User: The target is cell division protein ZapA from an unclassified Prevotella.

Target sequence: MRKLFKNKEKKHLKIHIYEWDIDVYVPENEEQRYIKAAENVSQKIEAYMDIYVRQQYVPQKSYMEILLMTLLDIAVTSTEKERVLGFNKFWRRINNIIKNK

Starting nanobody, numbered sequentially: QVQLVESGGGLVQAGGSLRLSCAASGRTSSIKVMGWFRQAQGKEREFVATIKWRSGTTYYTNSVKGRFTISRDDATNTVYLQMNSLKPEDTAIYYCAATKRYIPVWSEDPSKYSYWGQGTQVTVSS

Computed backbone of the complex, before any changes:
């Protein structure tokens, strides 16, 4: 039995996102990353919920709109990170060429 | 483990007022929502009011809006229900409930709450 492929195995994990529980399959040894991400998502949902309910927007803002605002927030943040990572990856390649023999 | 202890129930005439208290003890640090439910004889337990612990956002069932006020005291981990203009229809056992789960403030579903008090009787005479 080869051990080289154990890192690609998926593990079942029950994830709690806001009021929902979902069953996901995650790469081995990434369980805590998914749990942390789920808590961060829940906190953003709660923050948007608190803003809209306190400003009496809930009758005019559906639960779905609050969830979509959370998704948009995450997508914008991820797009910004990908731009920064791409830039840093480019400079690592440049530095490696200069140092490479 | 969270323990909830209600107090302040009793007999009151219609139009009167009562203030219920619910003291939370034990591992309370991650409680996100507390609320009040009530159960009249022969009826199912019904939602009364909710308060989100961090934000203080509140929500009420329609029949108590304008008469009941839910509030909290962070220092004592205590939730209150101020009940004014009481009606005979408000007669019930009142239960304090809490959860460490995220739920929307408008959730009236008792199955979302993990911790419950033993209840305190409120009787409103005509």
């Amino acid at each position: 039995m080869r051990k080289l492929f154990k890192n690609k195995e998926k593990k079942h994990l029950k994830i709690h996102i806001y009021e929902w529980d979902i069953d996901v399959y995650v790469p081995e040894n990434e369980e805590q990353r998914y749990i942390k991400a789920a808590e961060n998502v829940s906190q953003k949902i709660e923050a948007y919920m608190d803003i809209y309910v306190r400003q009496q927007y809930v009758p005019q803002k559906s639960y779905m709109e609050i969830l979509l605002m959370t998704l948009l927030d995450i997508a914008v943040t991820s797009t910004e990170k990908e731009r920064v990572l791409g830039f840093n990856k480019f400079w690592r390649r440049i530095n490696n060429i200069i140092k490479n023999k | 483990q969270v323990q909830l202890v209600e107090s302040g129930g009793g007999l009151v005439q219609a139009g009167g007022s009562l203030r219920l208290s619910c003291a939370a003890s034990g591992r309370t640090s991650s409680i996100k929502v507390m609320g009040w439910f009530r159960q009249a004889q022969g009826k199912e337990r019904e939602f009364v009011a909710t308060i989100k612990w961090r934000s203080g956002t509140t929500y009420y069932t329609n029949s108590v809006k304008g008469r009941f006020t839910i509030s909290r005291d962070d220092a004592t981990n205590t939730v209150y229900l101020q009940m004014n203009s009481l009606k005979p229809e408000d007669t019930a056992i009142y239960y304090c409930a809490a959860t460490k789960r995220y739920i929307p403030v408008w959730s009236e579903d008792p199955s979302k709450y993990s911790y419950w008090g033993q209840g305190t009787q409120v009787t409103v005479s005509s």

Model: All structures and binding effects here are predictions, and none has been measured.

User: What does S55E/Y102W do to the starting design?

Model: It is predicted to bind worse, so the start remains the reference. In CDR2, S55 hydrogen-bonds to target D50, whereas glutamate loses that bond and sits near the like-charged target E46. In CDR3, tryptophan keeps much of Y102's packing but loses its hydrogen bond to target E39. Either mutation could be responsible.

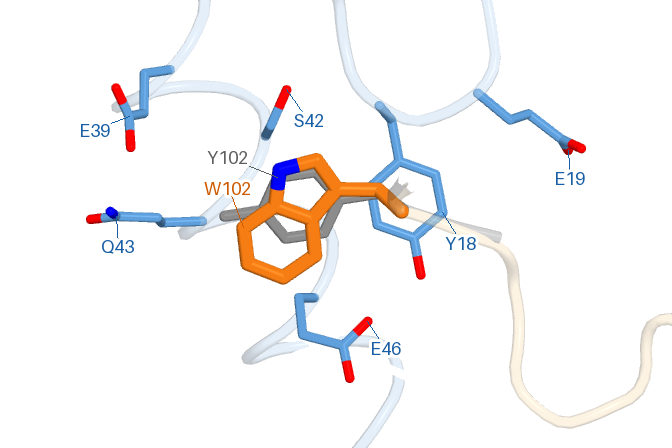
Y102W near target Y18, E39, S42, Q43 and E46, with the old side chain gray, the new one orange and target residues blue. Throughout, dashed lines are the polar contacts of just the one model drawn; the discussion ignores those that don't recur across predictions.

User: What about S55Q/Y102E?

Model: This design is predicted to bind far worse, with no reliable pose. Y102 lies against target Y18, E39, S42 and E46, so glutamate would replace a ring with a negative charge beside two acids. Glutamine may also be too long for S55's bond to target D50.

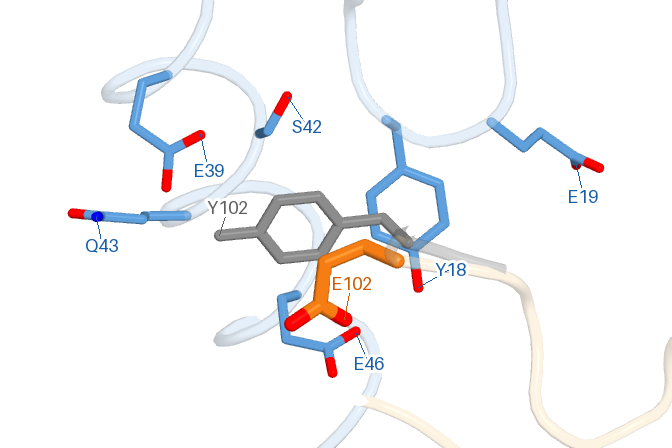
Y102E laid onto the reference pose, near target Y18, E39 and E46.

User: And R54M/W106H?

Model: Predicted binding is much worse, and the model cannot place the nanobody confidently. Binder R54 only grazes target E46, though its charge may help on this acidic surface. W106 rests on target M49, V58 and Y63, a hydrophobic patch that probably suits a smaller, polar histidine less.

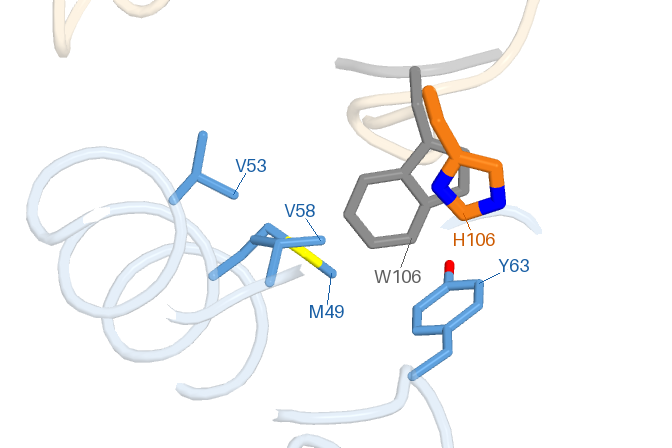
W106H laid onto the reference pose, with target M49, V53, V58 and Y63.

User: How does G56S/I103N fare?

Model: It is expected to bind far worse, and its pose is uncertain. Binder G56 hardly reaches target R54, and I103 bonds to target Y18 through its backbone, which asparagine could also do. The contacts leave the loss unexplained, though loop shape may matter.

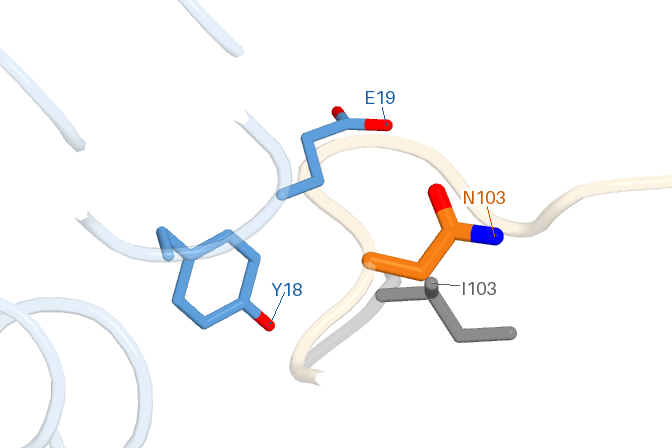
I103N laid onto the reference pose, beside target Y18 and E19.

User: What happens with S55N/I103Y?

Model: Modelled binding is far worse, with no dependable pose. Asparagine may not reproduce serine's short hydrogen bond to target D50, and a bulky tyrosine could disturb the backbone bond from position 103 to target Y18.

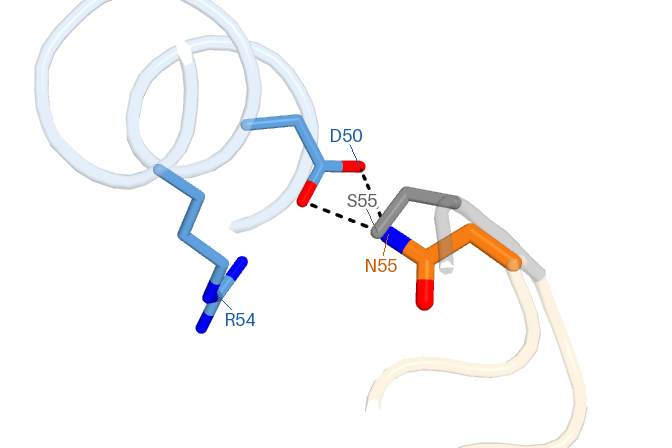
S55N with target D50 and R54.

User: What about G56V/Y102K?

Model: The prediction is much worse binding, without a settled pose. Lysine might seem suited to target E39 and E46, but it gives up tyrosine's flat packing surface. Valine could also strain the CDR2 turn at G56.

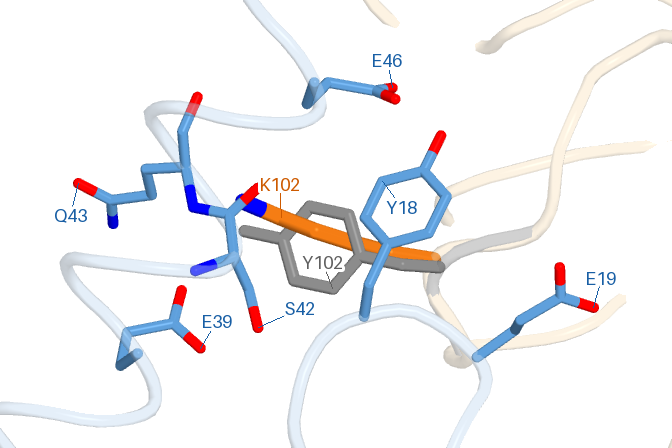
Y102K laid onto the reference pose, near target Y18, E39 and E46.

User: And K52R/V105L?

Model: It is predicted to bind about the same, so the reference stays. Binder K52 hydrogen-bonds to target Y18 and forms a salt bridge with target E46. Arginine keeps the bridge and adds one to target D50, but drops the Y18 bond. Leucine retains V105's packing on target V53 and also reaches D50. With other contacts coming and going nearby, gains and losses seem to cancel.

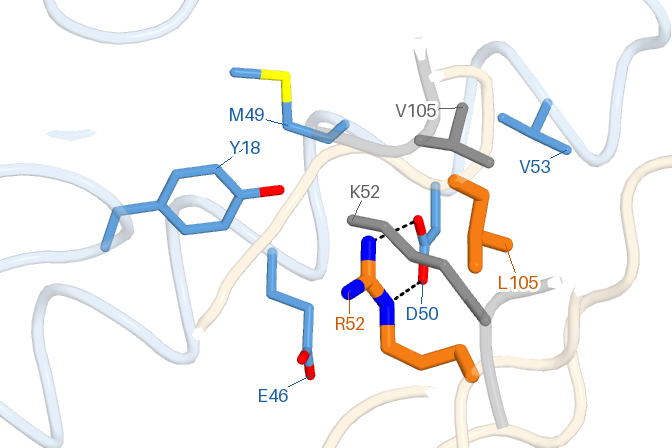
K52R and V105L with target Y18, E46, M49, D50 and V53.

User: What if K52R is paired with T57S?

Model: That design is predicted to bind far worse, and no trustworthy pose emerges. Binder T57 hydrogen-bonds to target D50 and packs against target V53, and serine keeps the hydroxyl but lacks the methyl. Since K52R is tolerated alongside V105L, suspicion falls on T57S or this particular pairing.

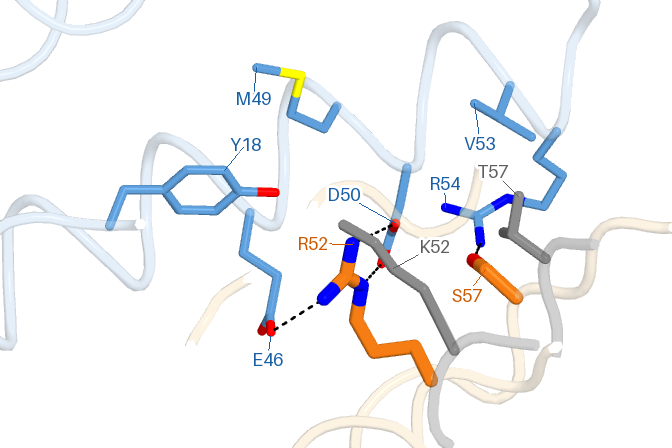
K52R and T57S with target Y18, E46, D50 and V53.

User: How about P104A/V105I?

Model: Computed binding is much worse, with the pose unresolved. Binder P104 nestles against target E19, M49 and Y63, and alanine offers less surface and less rigidity. Isoleucine is a milder change to V105, which touches target V53, so proline's loss is the likelier cause.

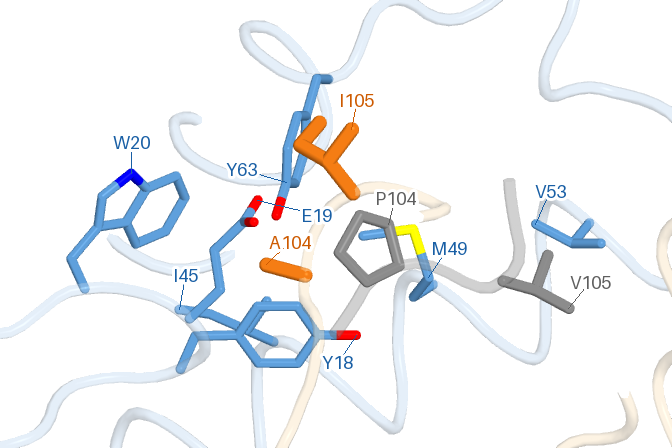
P104A and V105I laid onto the reference pose, near target E19, M49, V53 and Y63.

User: And Y102K/W106L?

Model: It is expected to bind far worse, again lacking a credible pose. Both aromatic rings go, one from beside target Y18 and one from the target's M49 and Y63 patch. Their shares of the loss cannot be separated.

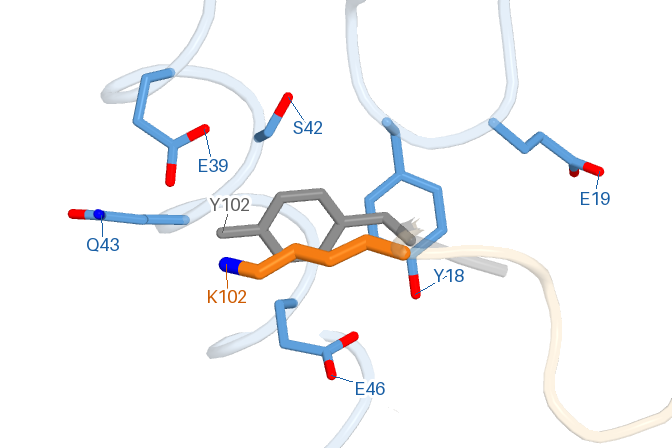
Y102K laid onto the reference pose, near target Y18, E39, S42 and E46.

User: What does T57N/Y59W do?

Model: It is predicted to bind better and becomes the reference. Asparagine trades T57's contacts for a hydrogen bond to the backbone of target V53 and packing on target R54. Y59 has no stable contact, but the larger tryptophan reaches target Q56, as do framework residues Y60 and K65. This wider grip on the target loop plausibly outweighs losses elsewhere, including V105's packing on target V53.

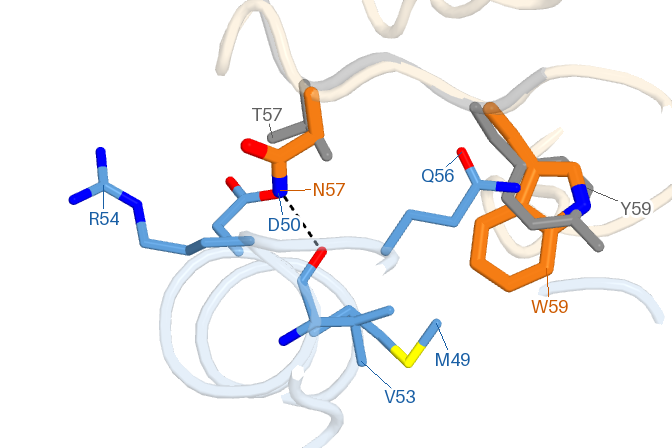
T57N and Y59W with target D50, V53, R54 and Q56.

User: From there, what about N57G/I103D?

Model: Predicted binding is far worse, with no reliable placement. Glycine removes the side chain that bonds to the backbone of target V53. Aspartate at 103 would put a negative charge near target E19 and might unsettle the backbone bond to target Y18.

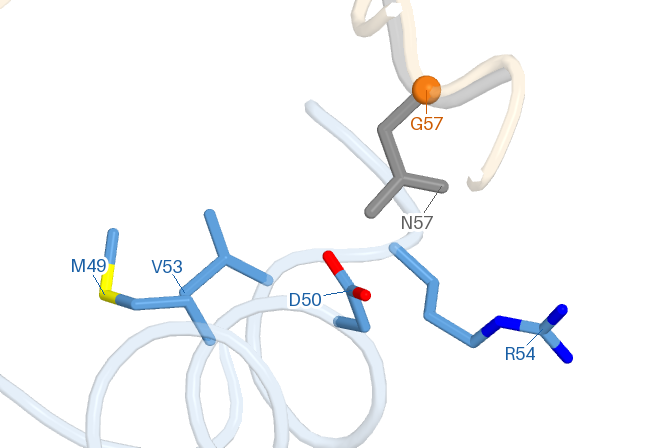
N57G laid onto the reference pose, with target M49, D50, V53 and R54.

User: And T58Y/K100S?

Model: This design is predicted to bind better and is carried forward as the reference. Binder T58 only brushes target Q56, and tyrosine likewise just skims target Q55 and Q56. Neither residue at 100 in CDR3 holds a lasting contact, so the contacts do not explain the gain.

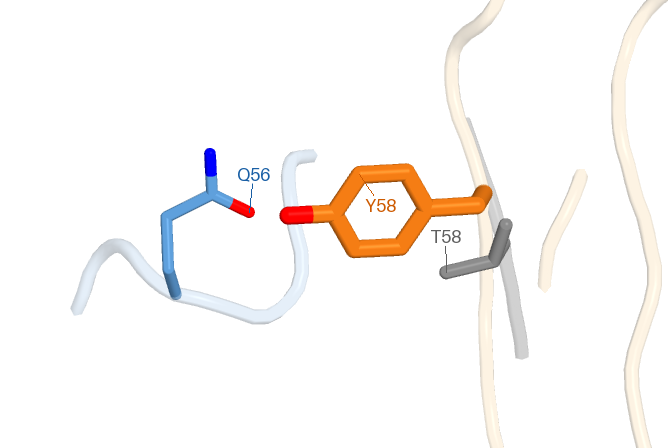
T58Y beside target Q56.

User: How does N57E/P104R fare?

Model: It is modelled to bind much worse, and the pose is undetermined. Glutamate would give up N57's bond to the backbone of target V53 and bring a negative charge near target D50. Arginine may be too long and flexible for proline's place against target E19 and Y63.

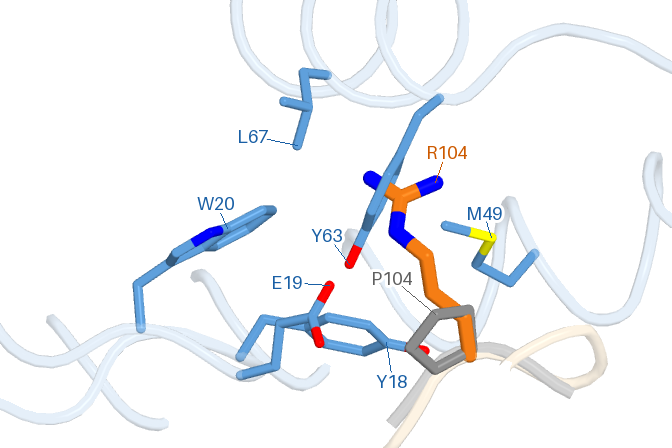
P104R laid onto the reference pose, near target Y18, E19, M49 and Y63.

User: What about Y58F/P104G?

Model: It is predicted to bind far worse. Phenylalanine does pack against target Q55, but glycine keeps only faint contact with proline's partners, target E19 and Y63. The pose shifts, and binder K52 and I103 lose their hydrogen bonds to target Y18, while N57 loses its bond to target V53. New bonds to target D50 and D21 apparently cannot compensate.

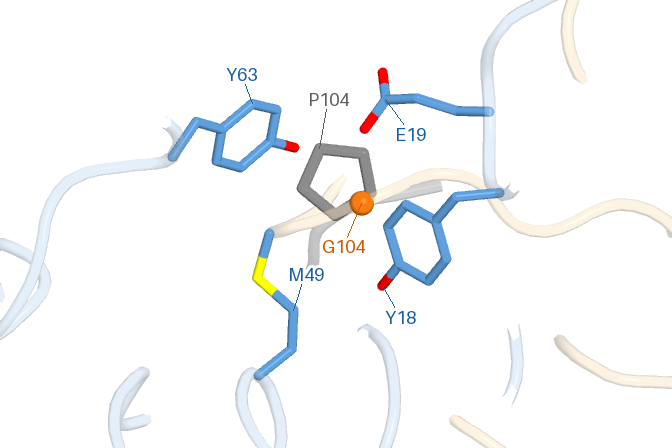
P104G with target Y18, E19, M49 and Y63.

User: And V105I/W106F?

Model: Predicted binding is better, making this the new reference. Isoleucine packs against target V53, which valine now scarcely reaches. Phenylalanine keeps tryptophan's contacts with target M49, V53 and Y63, and binder P104 gains packing on target Y18. A snugger hydrophobic fit is a reasonable inference, though neither mutation can be credited alone.

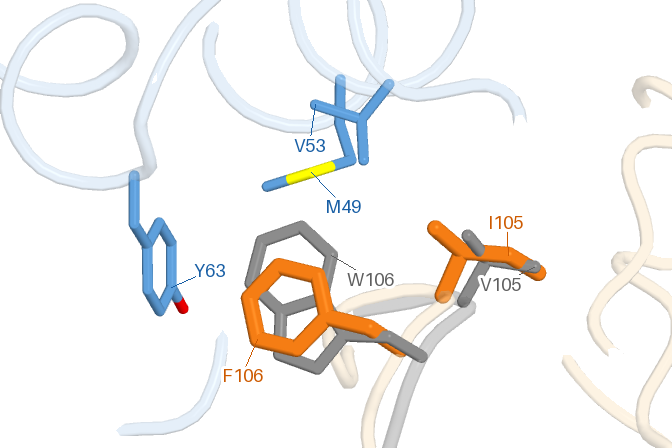
V105I and W106F with target M49, V53 and Y63.

User: What does I31T/E108K do?

Model: It is predicted to bind about equally well and is not kept. Neither position, in CDR1 and CDR3 respectively, contacts the target consistently before or after. Elsewhere, binder W59 gains packing on target R54 while I105 loses it on target V53.

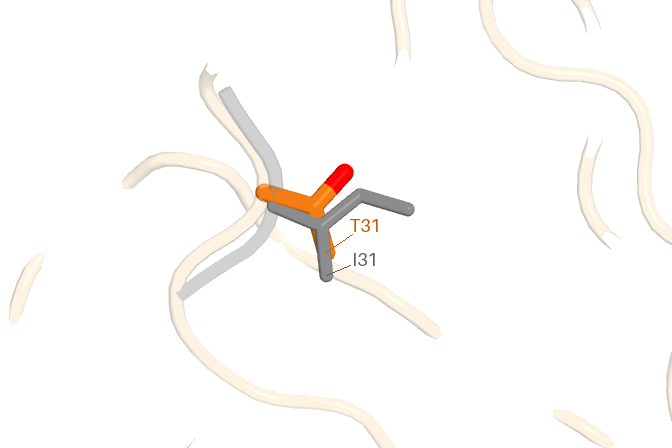
I31T, with no target residue close enough to be drawn.

User: Which design is best overall?

Model: The one carrying T57N/T58Y/Y59W/K100S/V105I/W106F is predicted to bind far better than the start, with a confidently modelled interface.

Its sequence: QVQLVESGGGLVQAGGSLRLSCAASGRTSSIKVMGWFRQAQGKEREFVATIKWRSGNYWYTNSVKGRFTISRDDATNTVYLQMNSLKPEDTAIYYCAATSRYIPIFSEDPSKYSYWGQGTQVTVSS

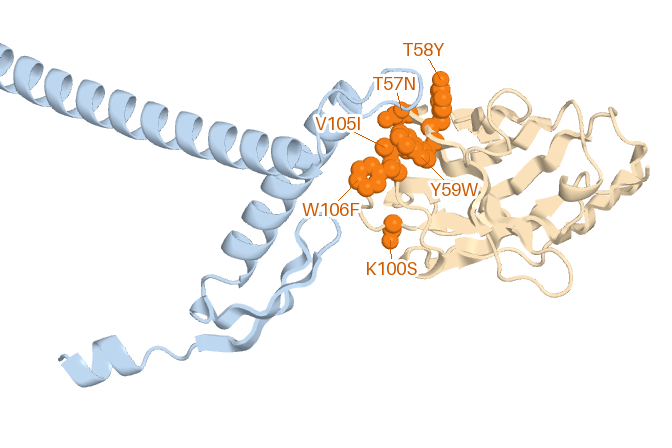
The final complex, with the target pale blue, the binder pale orange and side chains that differ from the start as orange spheres.

User: What does this target want from a binder?

Model: The predictions favor hydrophobic packing flanked by polar bonds, though paired mutations make each position's role an inference. In CDR3, that means tyrosine at 102 to lie against target Y18 and bond to E39, isoleucine at 103 with its backbone bonded to Y18, and a rigid proline at 104. An aliphatic residue at 105 and a nonpolar ring at 106, best as isoleucine with phenylalanine, cover target M49, V53 and Y63.

In CDR2, they favor a positive charge at 52 for target E46, a small hydroxyl at 55 for D50, asparagine at 57 for the V53 backbone, and tryptophan at 59 against the loop around Q55. Binder R101 and K112 add salt bridges to target D21 and E19.

The predictions argue against acidic side chains facing the target's acids, against replacing P104 or I103, and against losing the aromatic character of 102 or 106.